A methionine on a strand of the target, a DUF2188 domain-containing protein from Micrococcaceae, marks the site considered here. Nearby are a helix bearing a tryptophan and two arginines, and a loop rich in acidic residues.

Target sequence: MPPSGPVPPDLERVLRWEDSGGGWRVARIGGGSLTLSLVTCDGGEEMGVLTSTDPSLIAHVAGRSRHP

Starting minibinder, 94 residues: SLSEKEIAEKGREILSILEEEIEKIKKRTKSKKKINRAIAFRNFIRDEFGKGSKRKRTKKQQKAILRELKNAFPKISSARQNRIISLLEKIWAQ

The predicted pose of the binder on its target:
């Protein structure tokens, strides 16, 4: 379930991806920018990247290099 | 090269196929894991064509996406699978 109320699109995408079993790795973070590698749930293969400056997404991933 | 309209049309066809296949999965199983994996793939593809998403993918990424298509939709017909692959490859081409 996504959070109630308006959710920034990048955070919403990542939360939906996590809820469905998708994973991510932090490829780059710094300077107010974040790049996530979006990986498959079973093998960790990168299917794409999400580059974002959304502070709420940056806060969501803060302190972690990957999910799960 | 493809216009934004042509990309959107191909994306809608892929999504239409995936949504039909998700309904088949729901009828076959109660497994939330299998259903969610299929939904996650559909959502990833939807974002592939959205504003701000990057449409270019490396060859490694393309292979991963095509492998995940097979893993998320293991009972999809070869004809439907090949149609999706063809549409994706046209979108990824420069």
């Amino acid at each position: 379930m996504p959070p109630s109320g308006p959710v920034p699109p990048d955070l919403e995408r990542v939360l939906r991806w996590e809820d469905s079993g998708g994973g991510w790795r932090v490829a780059r973070i710094g300077g107010g920018s974040l790049t996530l590698s979006l990986v498959t749930c079973d093998g960790g293969e990168e299917m794409g990247v999400l580059t974002s400056t959304d502070p709420s997404l940056i806060a969501h991933v803060a302190g972690r290099s990957r999910h799960p | 090269s493809l216009s934004e309209k042509e990309i959107a049309e191909k994306g809608r066809e892929i999504l239409s196929i995936l949504e039909e296949e998700i309904e088949k999965i729901k009828k076959r199983t109660k497994s939330k894991k299998k259903i969610n994996r299929a939904i996650a793939f559909r959502n990833f593809i939807r974002d592939e064509f959205g504003k701000g998403s990057k449409r270019k993918r490396t060859k490694k990424q393309q292979k991963a996406i095509l492998r995940e298509l097979k893993n998320a939709f293991p009972k999809i017909s070869s004809a439907r699978q090949n149609r999706i692959i063809s549409l994706l490859e046209k979108i990824w081409a420069q």

All structures and effects on binding described here are predicted by computation, not measured.

Initially, the binder's second helix lies against the target's Arg13, Trp17 and Ser20, its third helix meets the target's loop around Glu45, and both touch the methionine, Met47. Each candidate edits the current lead, the best binder design so far.

## Candidate 1: position 41

Leucine in place of Phe41, in the second helix, gives a better predicted binder. The phenylalanine has no stable contact with the target, whereas leucine rests on target Met47, and binder Phe44 now reaches target Leu38. The smaller side chain probably fits this space more comfortably. This candidate becomes the current lead.

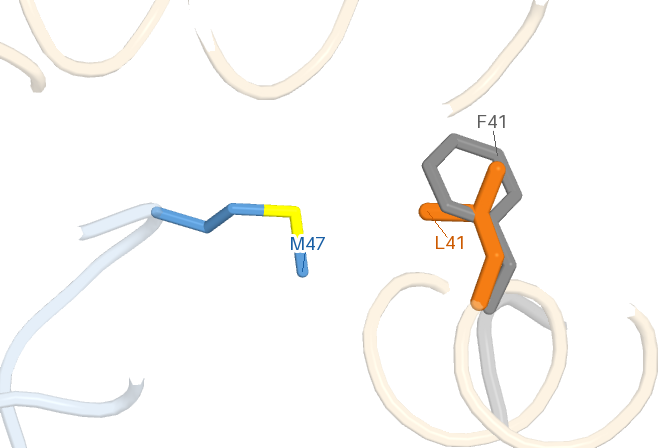
Leucine in place of Phe41 beside target Met47, with the old side chain gray, the new one orange and target residues blue. The close-ups each come from a single predicted structure, whose polar contacts are dashed; some don't hold up in repeat predictions, and the text doesn't count them.

## Candidate 2: position 37

Lysine in place of Arg37 is expected to reduce affinity sharply. This second-helix residue keeps its salt bridge to target Asp42 but stops packing against target Cys41, and binder Leu41 leaves target Met47. Charge alone seems insufficient, perhaps because arginine's flat guanidinium group also supplies packing surface. Arginine stays.

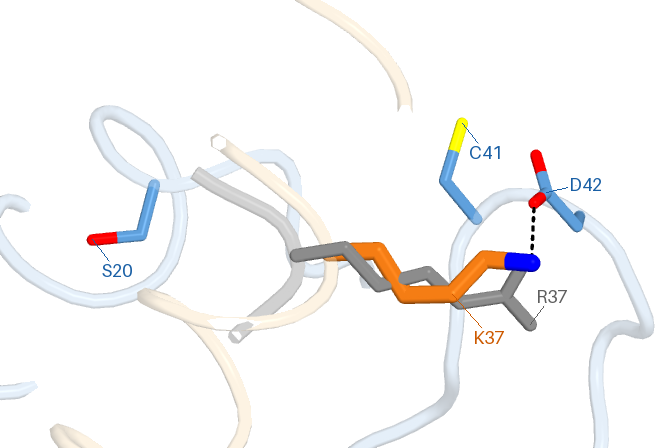
Lysine in place of Arg37, with target Ser20, Cys41 and Asp42.

## Candidate 3: position 44

With histidine in place of Phe44, the design is a far poorer predicted binder. Phenylalanine reaches from the second helix to the target's Trp17, Leu38, Met47 and Gly48. The variant cannot be placed reliably on the target, but a smaller, more polar ring plausibly suits this hydrophobic patch badly. The edit is dropped.

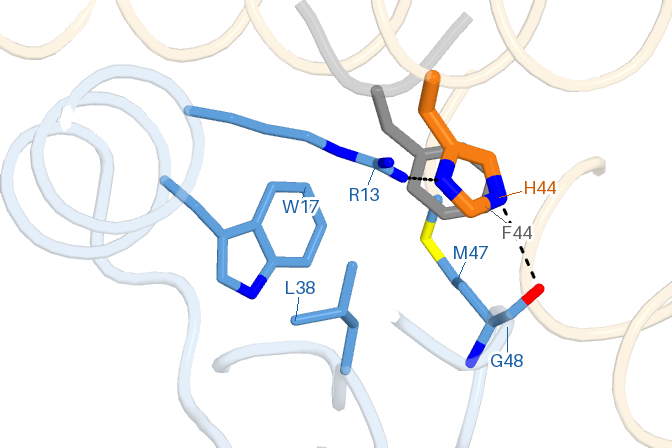
Histidine in place of Phe44, with target Trp17, Leu38, Met47 and Gly48.

## Candidate 4: positions 67 and 68

Valine in place of Arg67 and tyrosine in place of Glu68 are together expected to reduce affinity greatly. In the current lead's third helix, Arg67 forms a salt bridge with target Glu45, while Glu68 lies against target Thr40 and Met47. The variant has no dependable bound model, and this pairing cannot apportion the loss. Neither edit is kept.

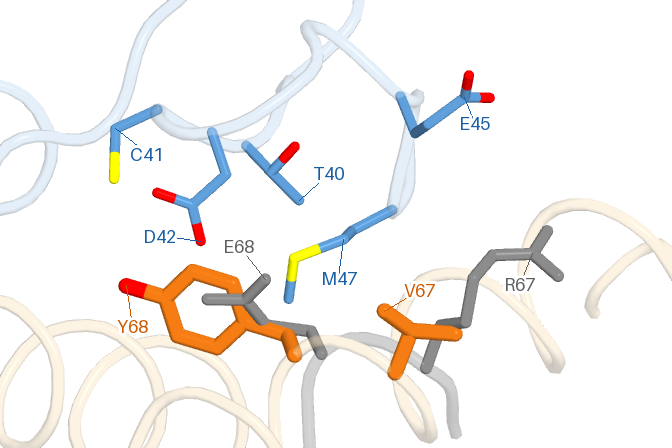
Valine in place of Arg67 and tyrosine in place of Glu68, with target Thr40, Glu45 and Met47.

## Candidate 5: positions 40 and 47

Glutamine in place of Ala40, with glutamate in place of Asp47, leaves predicted affinity about the same. Both sit in the second helix. Glutamine retains alanine's contacts with target Trp17 and Ser20 and adds a hydrogen bond to the backbone of target Gly22. Glutamate moves the salt bridge from target Arg13 to Arg16. Binder Phe44 loses target Leu38, so gains and losses may cancel. The current lead stands.

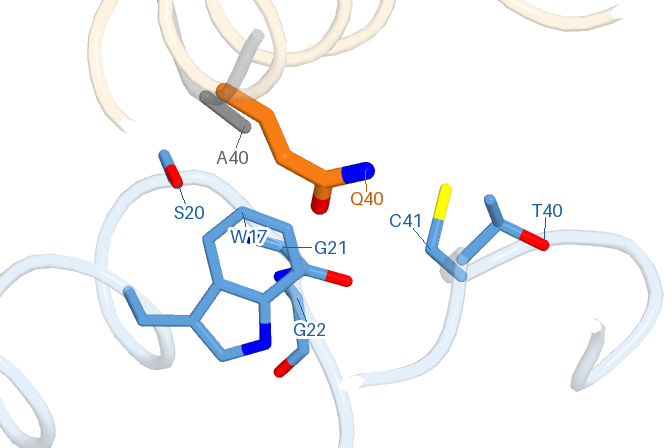
Glutamine in place of Ala40, with target Trp17, Ser20 and Gly22.

## Candidate 6: positions 44 and 68

Isoleucine in place of Phe44 and tyrosine in place of Glu68 make a much poorer predicted binder. Both new residues touch target Trp17 and Met47, and tyrosine hydrogen-bonds to target Ser20. However, the binder shifts, isoleucine misses target Leu38 and Gly48, and binder Arg37 loses target Cys41 and Asp42. The new contacts apparently cannot replace the old, and both edits are discarded.

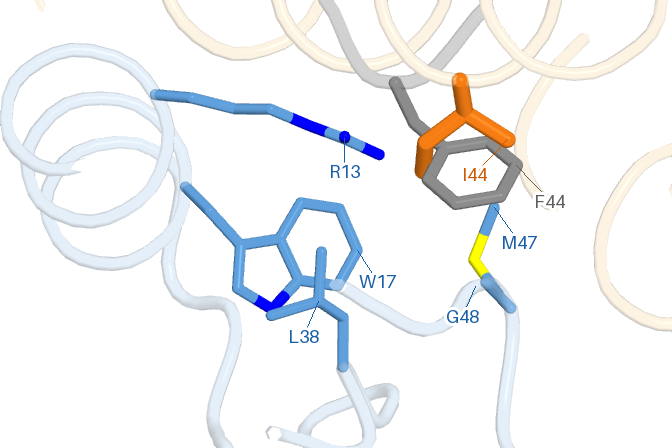
Isoleucine in place of Phe44, with target Trp17, Leu38, Met47 and Gly48.

## Candidate 7: positions 36 and 67

Serine in place of Asn36, combined with asparagine in place of Arg67, is expected to reduce affinity. Serine preserves the second helix's contact with target Ser20, but the short, neutral asparagine loses arginine's packing and salt bridge with target Glu45. That loss is a plausible cause, although the edits are not tested separately. Neither is retained.

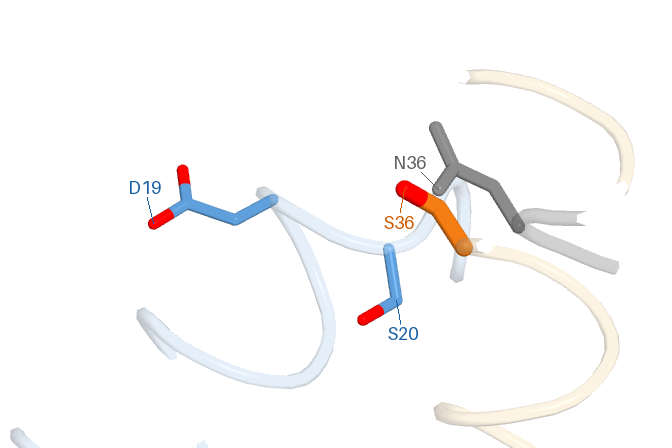
Serine in place of Asn36, with target Asp19 and Ser20.

## Candidate 8: positions 41 and 46

Tryptophan in place of both Leu41 and Arg46 yields a far poorer predicted binder. Trp46 removes a second-helix positive charge near target Arg16 but finds no lasting partner, and Trp41 only grazes target Met47. Binder Arg37 also loses target Cys41. Excess bulk at position 41 may disturb the fit, though either edit could contribute. Both are set aside.

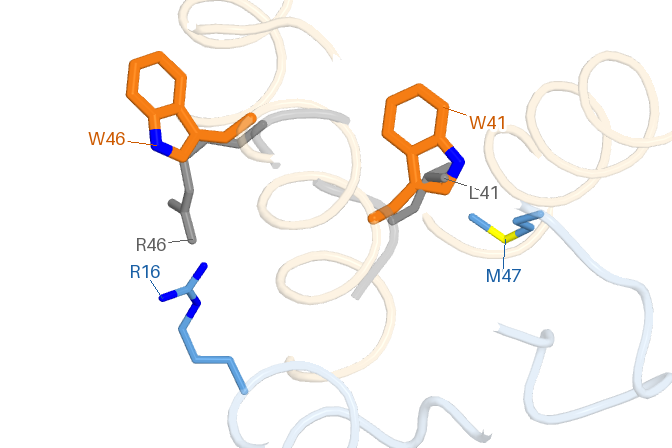
Tryptophan in place of Leu41 and Arg46, with target Arg16 and Met47.

## Candidate 9: position 68

On its own, tyrosine in place of Glu68 is expected to reduce affinity. It still touches target Thr40 and Met47, but the binder's Arg37, Leu41 and Phe44 lose their packing against the target's Cys41, Met47 and Leu38, respectively. The large ring seems to fit at its neighbors' expense, which may also contribute in candidates 4 and 6. Glutamate stays.

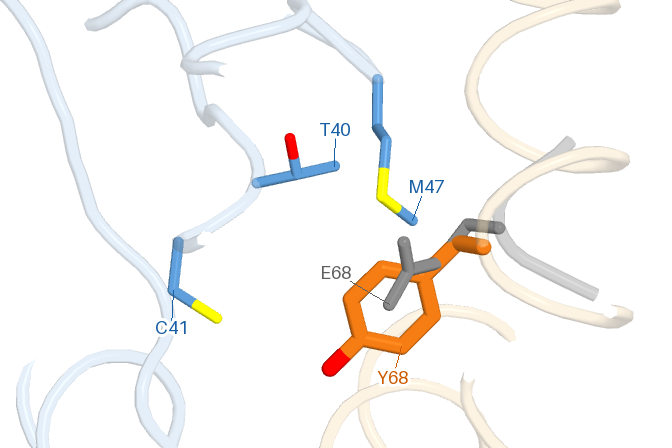
Tyrosine in place of Glu68, with target Thr40, Cys41 and Met47.

## Candidate 10: positions 55 and 71

Glutamine in place of Arg55 and lysine in place of Asn71 produce a better predicted binder. In the binder's loop, glutamine removes a positive charge near target Arg13 and brushes target Val49. In the third helix, lysine forms a salt bridge with target Asp42, where asparagine had no consistent partner. Either change could help by matching charges better. Both enter the current lead.

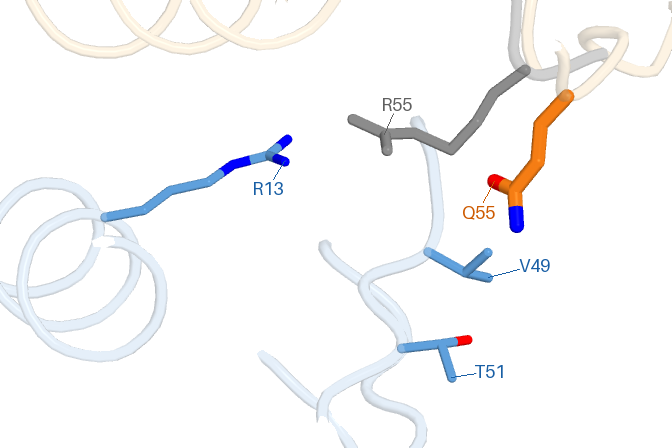
Glutamine in place of Arg55, with target Arg13, Val49 and Thr51.

## Candidate 11: positions 44 and 65

With leucine in place of Phe44 and valine in place of Ile65, the candidate is a poorer predicted binder. Leucine keeps target Trp17 and Met47 but misses Leu38 and Gly48. Valine, in the third helix, still meets target Met47, while binder Leu41 no longer does. These smaller side chains probably underfill the interface, and neither is adopted.

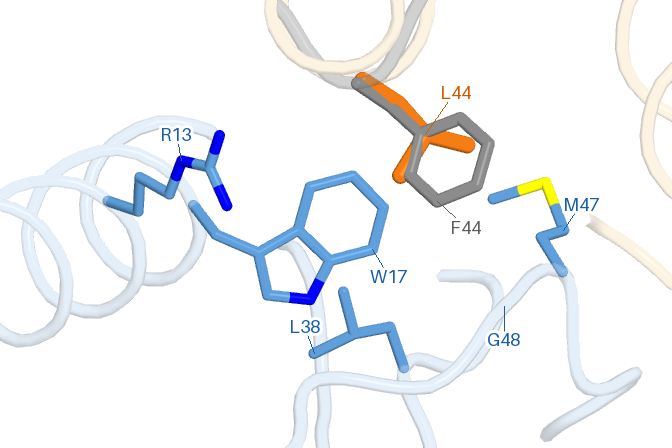
Leucine in place of Phe44, with target Trp17, Leu38, Met47 and Gly48.

## Candidate 12: position 41

Alanine in place of Leu41 is expected to reduce affinity severely. Its methyl group does not reach target Met47, and binder Phe44 loses target Gly48. Since phenylalanine and tryptophan also engage the methionine poorly from here, the position appears to need a hydrophobic side chain of intermediate size. Leucine remains.

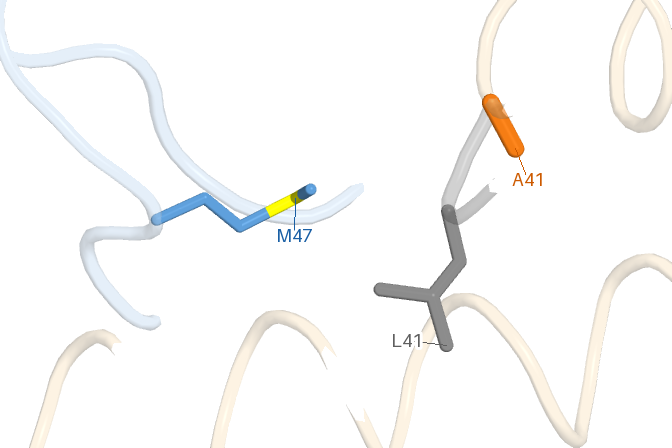
Alanine in place of Leu41, with target Met47.

## Candidate 13: position 57

Histidine in place of Arg57 makes a far better predicted binder. This loop residue trades a hydrogen bond to the backbone of target Met47 for glancing contact with Met47 and Gly48, which does not explain the gain. Arg57 lies near target Arg13 in the starting design, so a mostly neutral histidine might ease repulsion. The edit joins the current lead.

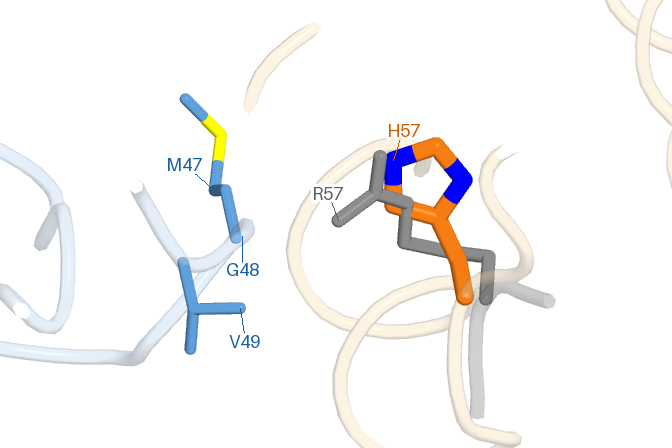
Histidine in place of Arg57, with target Met47, Gly48 and Val49.

## Candidate 14: position 48

Methionine in place of Glu48 is expected to reduce affinity. In the current lead, this second-helix glutamate forms a salt bridge with target Arg13. Methionine makes no sustained contact, and binder Ala64 loses target Met47. The negative charge appears useful here, and glutamate is kept.

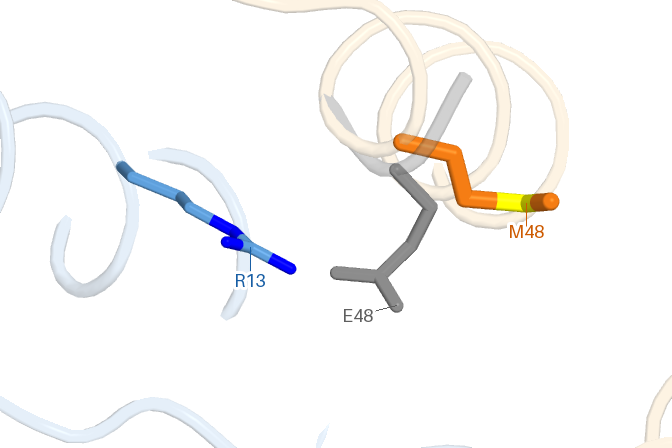
Methionine in place of Glu48, with target Arg13.

## Candidate 15: position 71

Arginine in place of Lys71 gives a comparable predicted binder. Lysine's salt bridge with target Asp42 dwindles to a marginal contact, suggesting that this bridge is dispensable, at least while a positive charge remains nearby. The current lead keeps lysine.

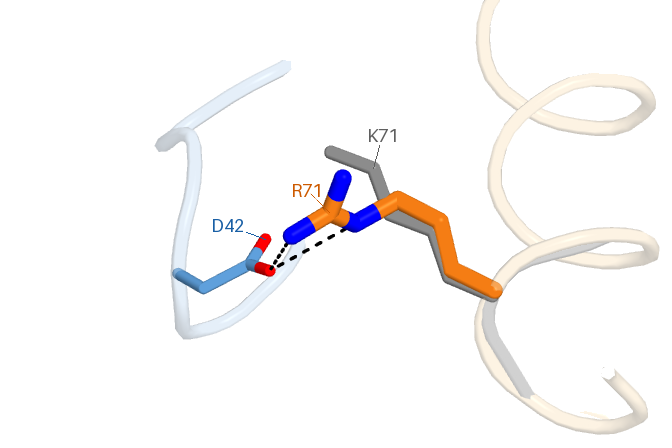
Arginine in place of Lys71, with target Asp42.

## Candidate 16: positions 47 and 71

Pairing serine in place of Asp47 with arginine in place of Lys71 gives a poorer predicted binder. Arginine now bridges to target Asp42 and Glu45, but serine forfeits aspartate's salt bridges with target Arg13 and Arg16. Because the arginine edit alone changes little, the missing carboxylate is the likely cause. Neither edit goes forward.

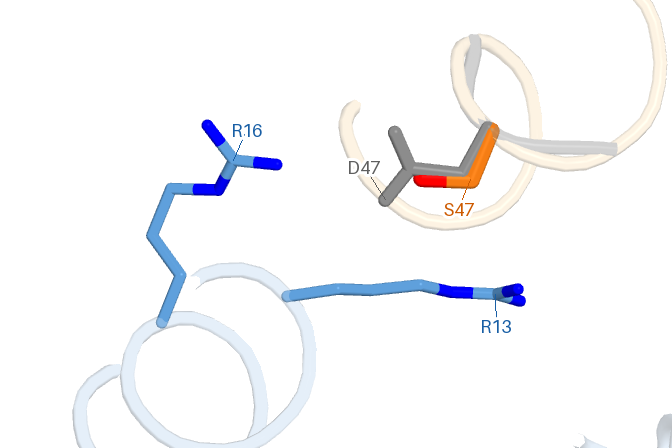
Serine in place of Asp47, with target Arg13 and Arg16.

## Candidate 17: positions 40 and 48

Serine in place of Ala40 and asparagine in place of Glu48 are expected to reduce affinity greatly. The polar serine keeps target Ser20 but loses Trp17, while neutral asparagine gives up the salt bridge to target Arg13. Lost packing and lost charge pairing may both matter. The current lead is unchanged.

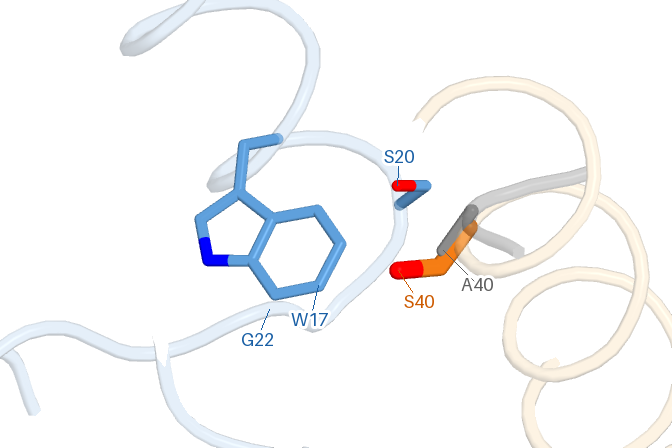
Serine in place of Ala40, with target Trp17, Ser20 and Gly22.

## Candidate 18: positions 44 and 65

Glutamate in place of Phe44, with leucine in place of Ile65, makes a far poorer predicted binder. Both original residues lie against target Met47, and no trustworthy arrangement emerges for the variant. Burying a carboxylate in this hydrophobic patch would probably be costly, although leucine's share is unknown. Both edits are rejected.

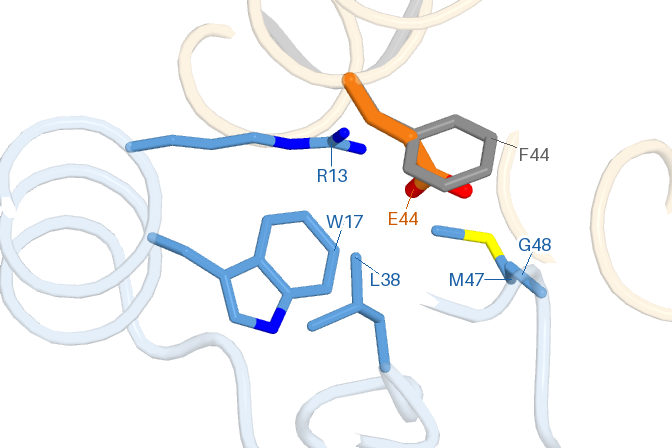
Glutamate in place of Phe44, overlaid on the current lead's pose, with target Trp17, Leu38, Met47 and Gly48.

## What the predictions favor

Candidate 13 is the best design overall and a far better predicted binder than the start, with a confidently modelled interface. It carries leucine in place of Phe41, glutamine in place of Arg55, histidine in place of Arg57 and lysine in place of Asn71.

Final sequence: SLSEKEIAEKGREILSILEEEIEKIKKRTKSKKKINRAIALRNFIRDEFGKGSKQKHTKKQQKAILRELKKAFPKISSARQNRIISLLEKIWAQ

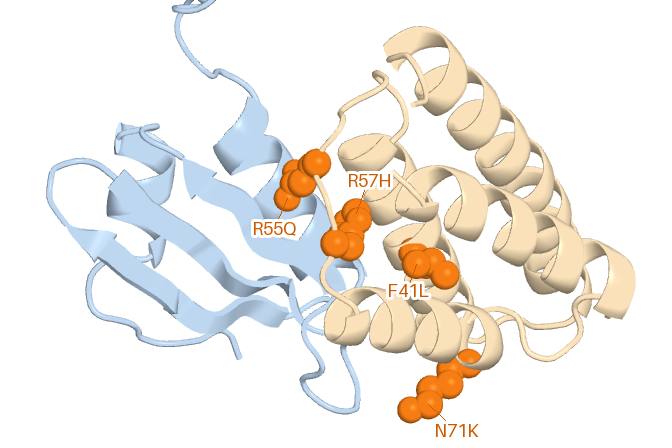
The final complex, with the target pale blue, the binder pale orange and side chains that differ from the start as orange spheres.

The predictions favor a closely fitted hydrophobic center over the target's Trp17 and Met47. On the binder, this means phenylalanine at 44 and medium-sized leucine at 41, supported by Ala40 and Ile65.

Around that center, they favor complementary charges. The binder's Asp47 and Glu48 face the target's helical arginines, while its Arg37, Arg67 and a basic residue at 71 face the acidic loop. In the binder's own loop, histidine is preferred to arginine at 57, and glutamine at 55 is favored in combination with Lys71.

The choices to avoid, by these predictions, are smaller or polar residues at binder position 44, very small or aromatic ones at 41, tyrosine at 68, lysine at 37, and removal of the acids at 47 and 48.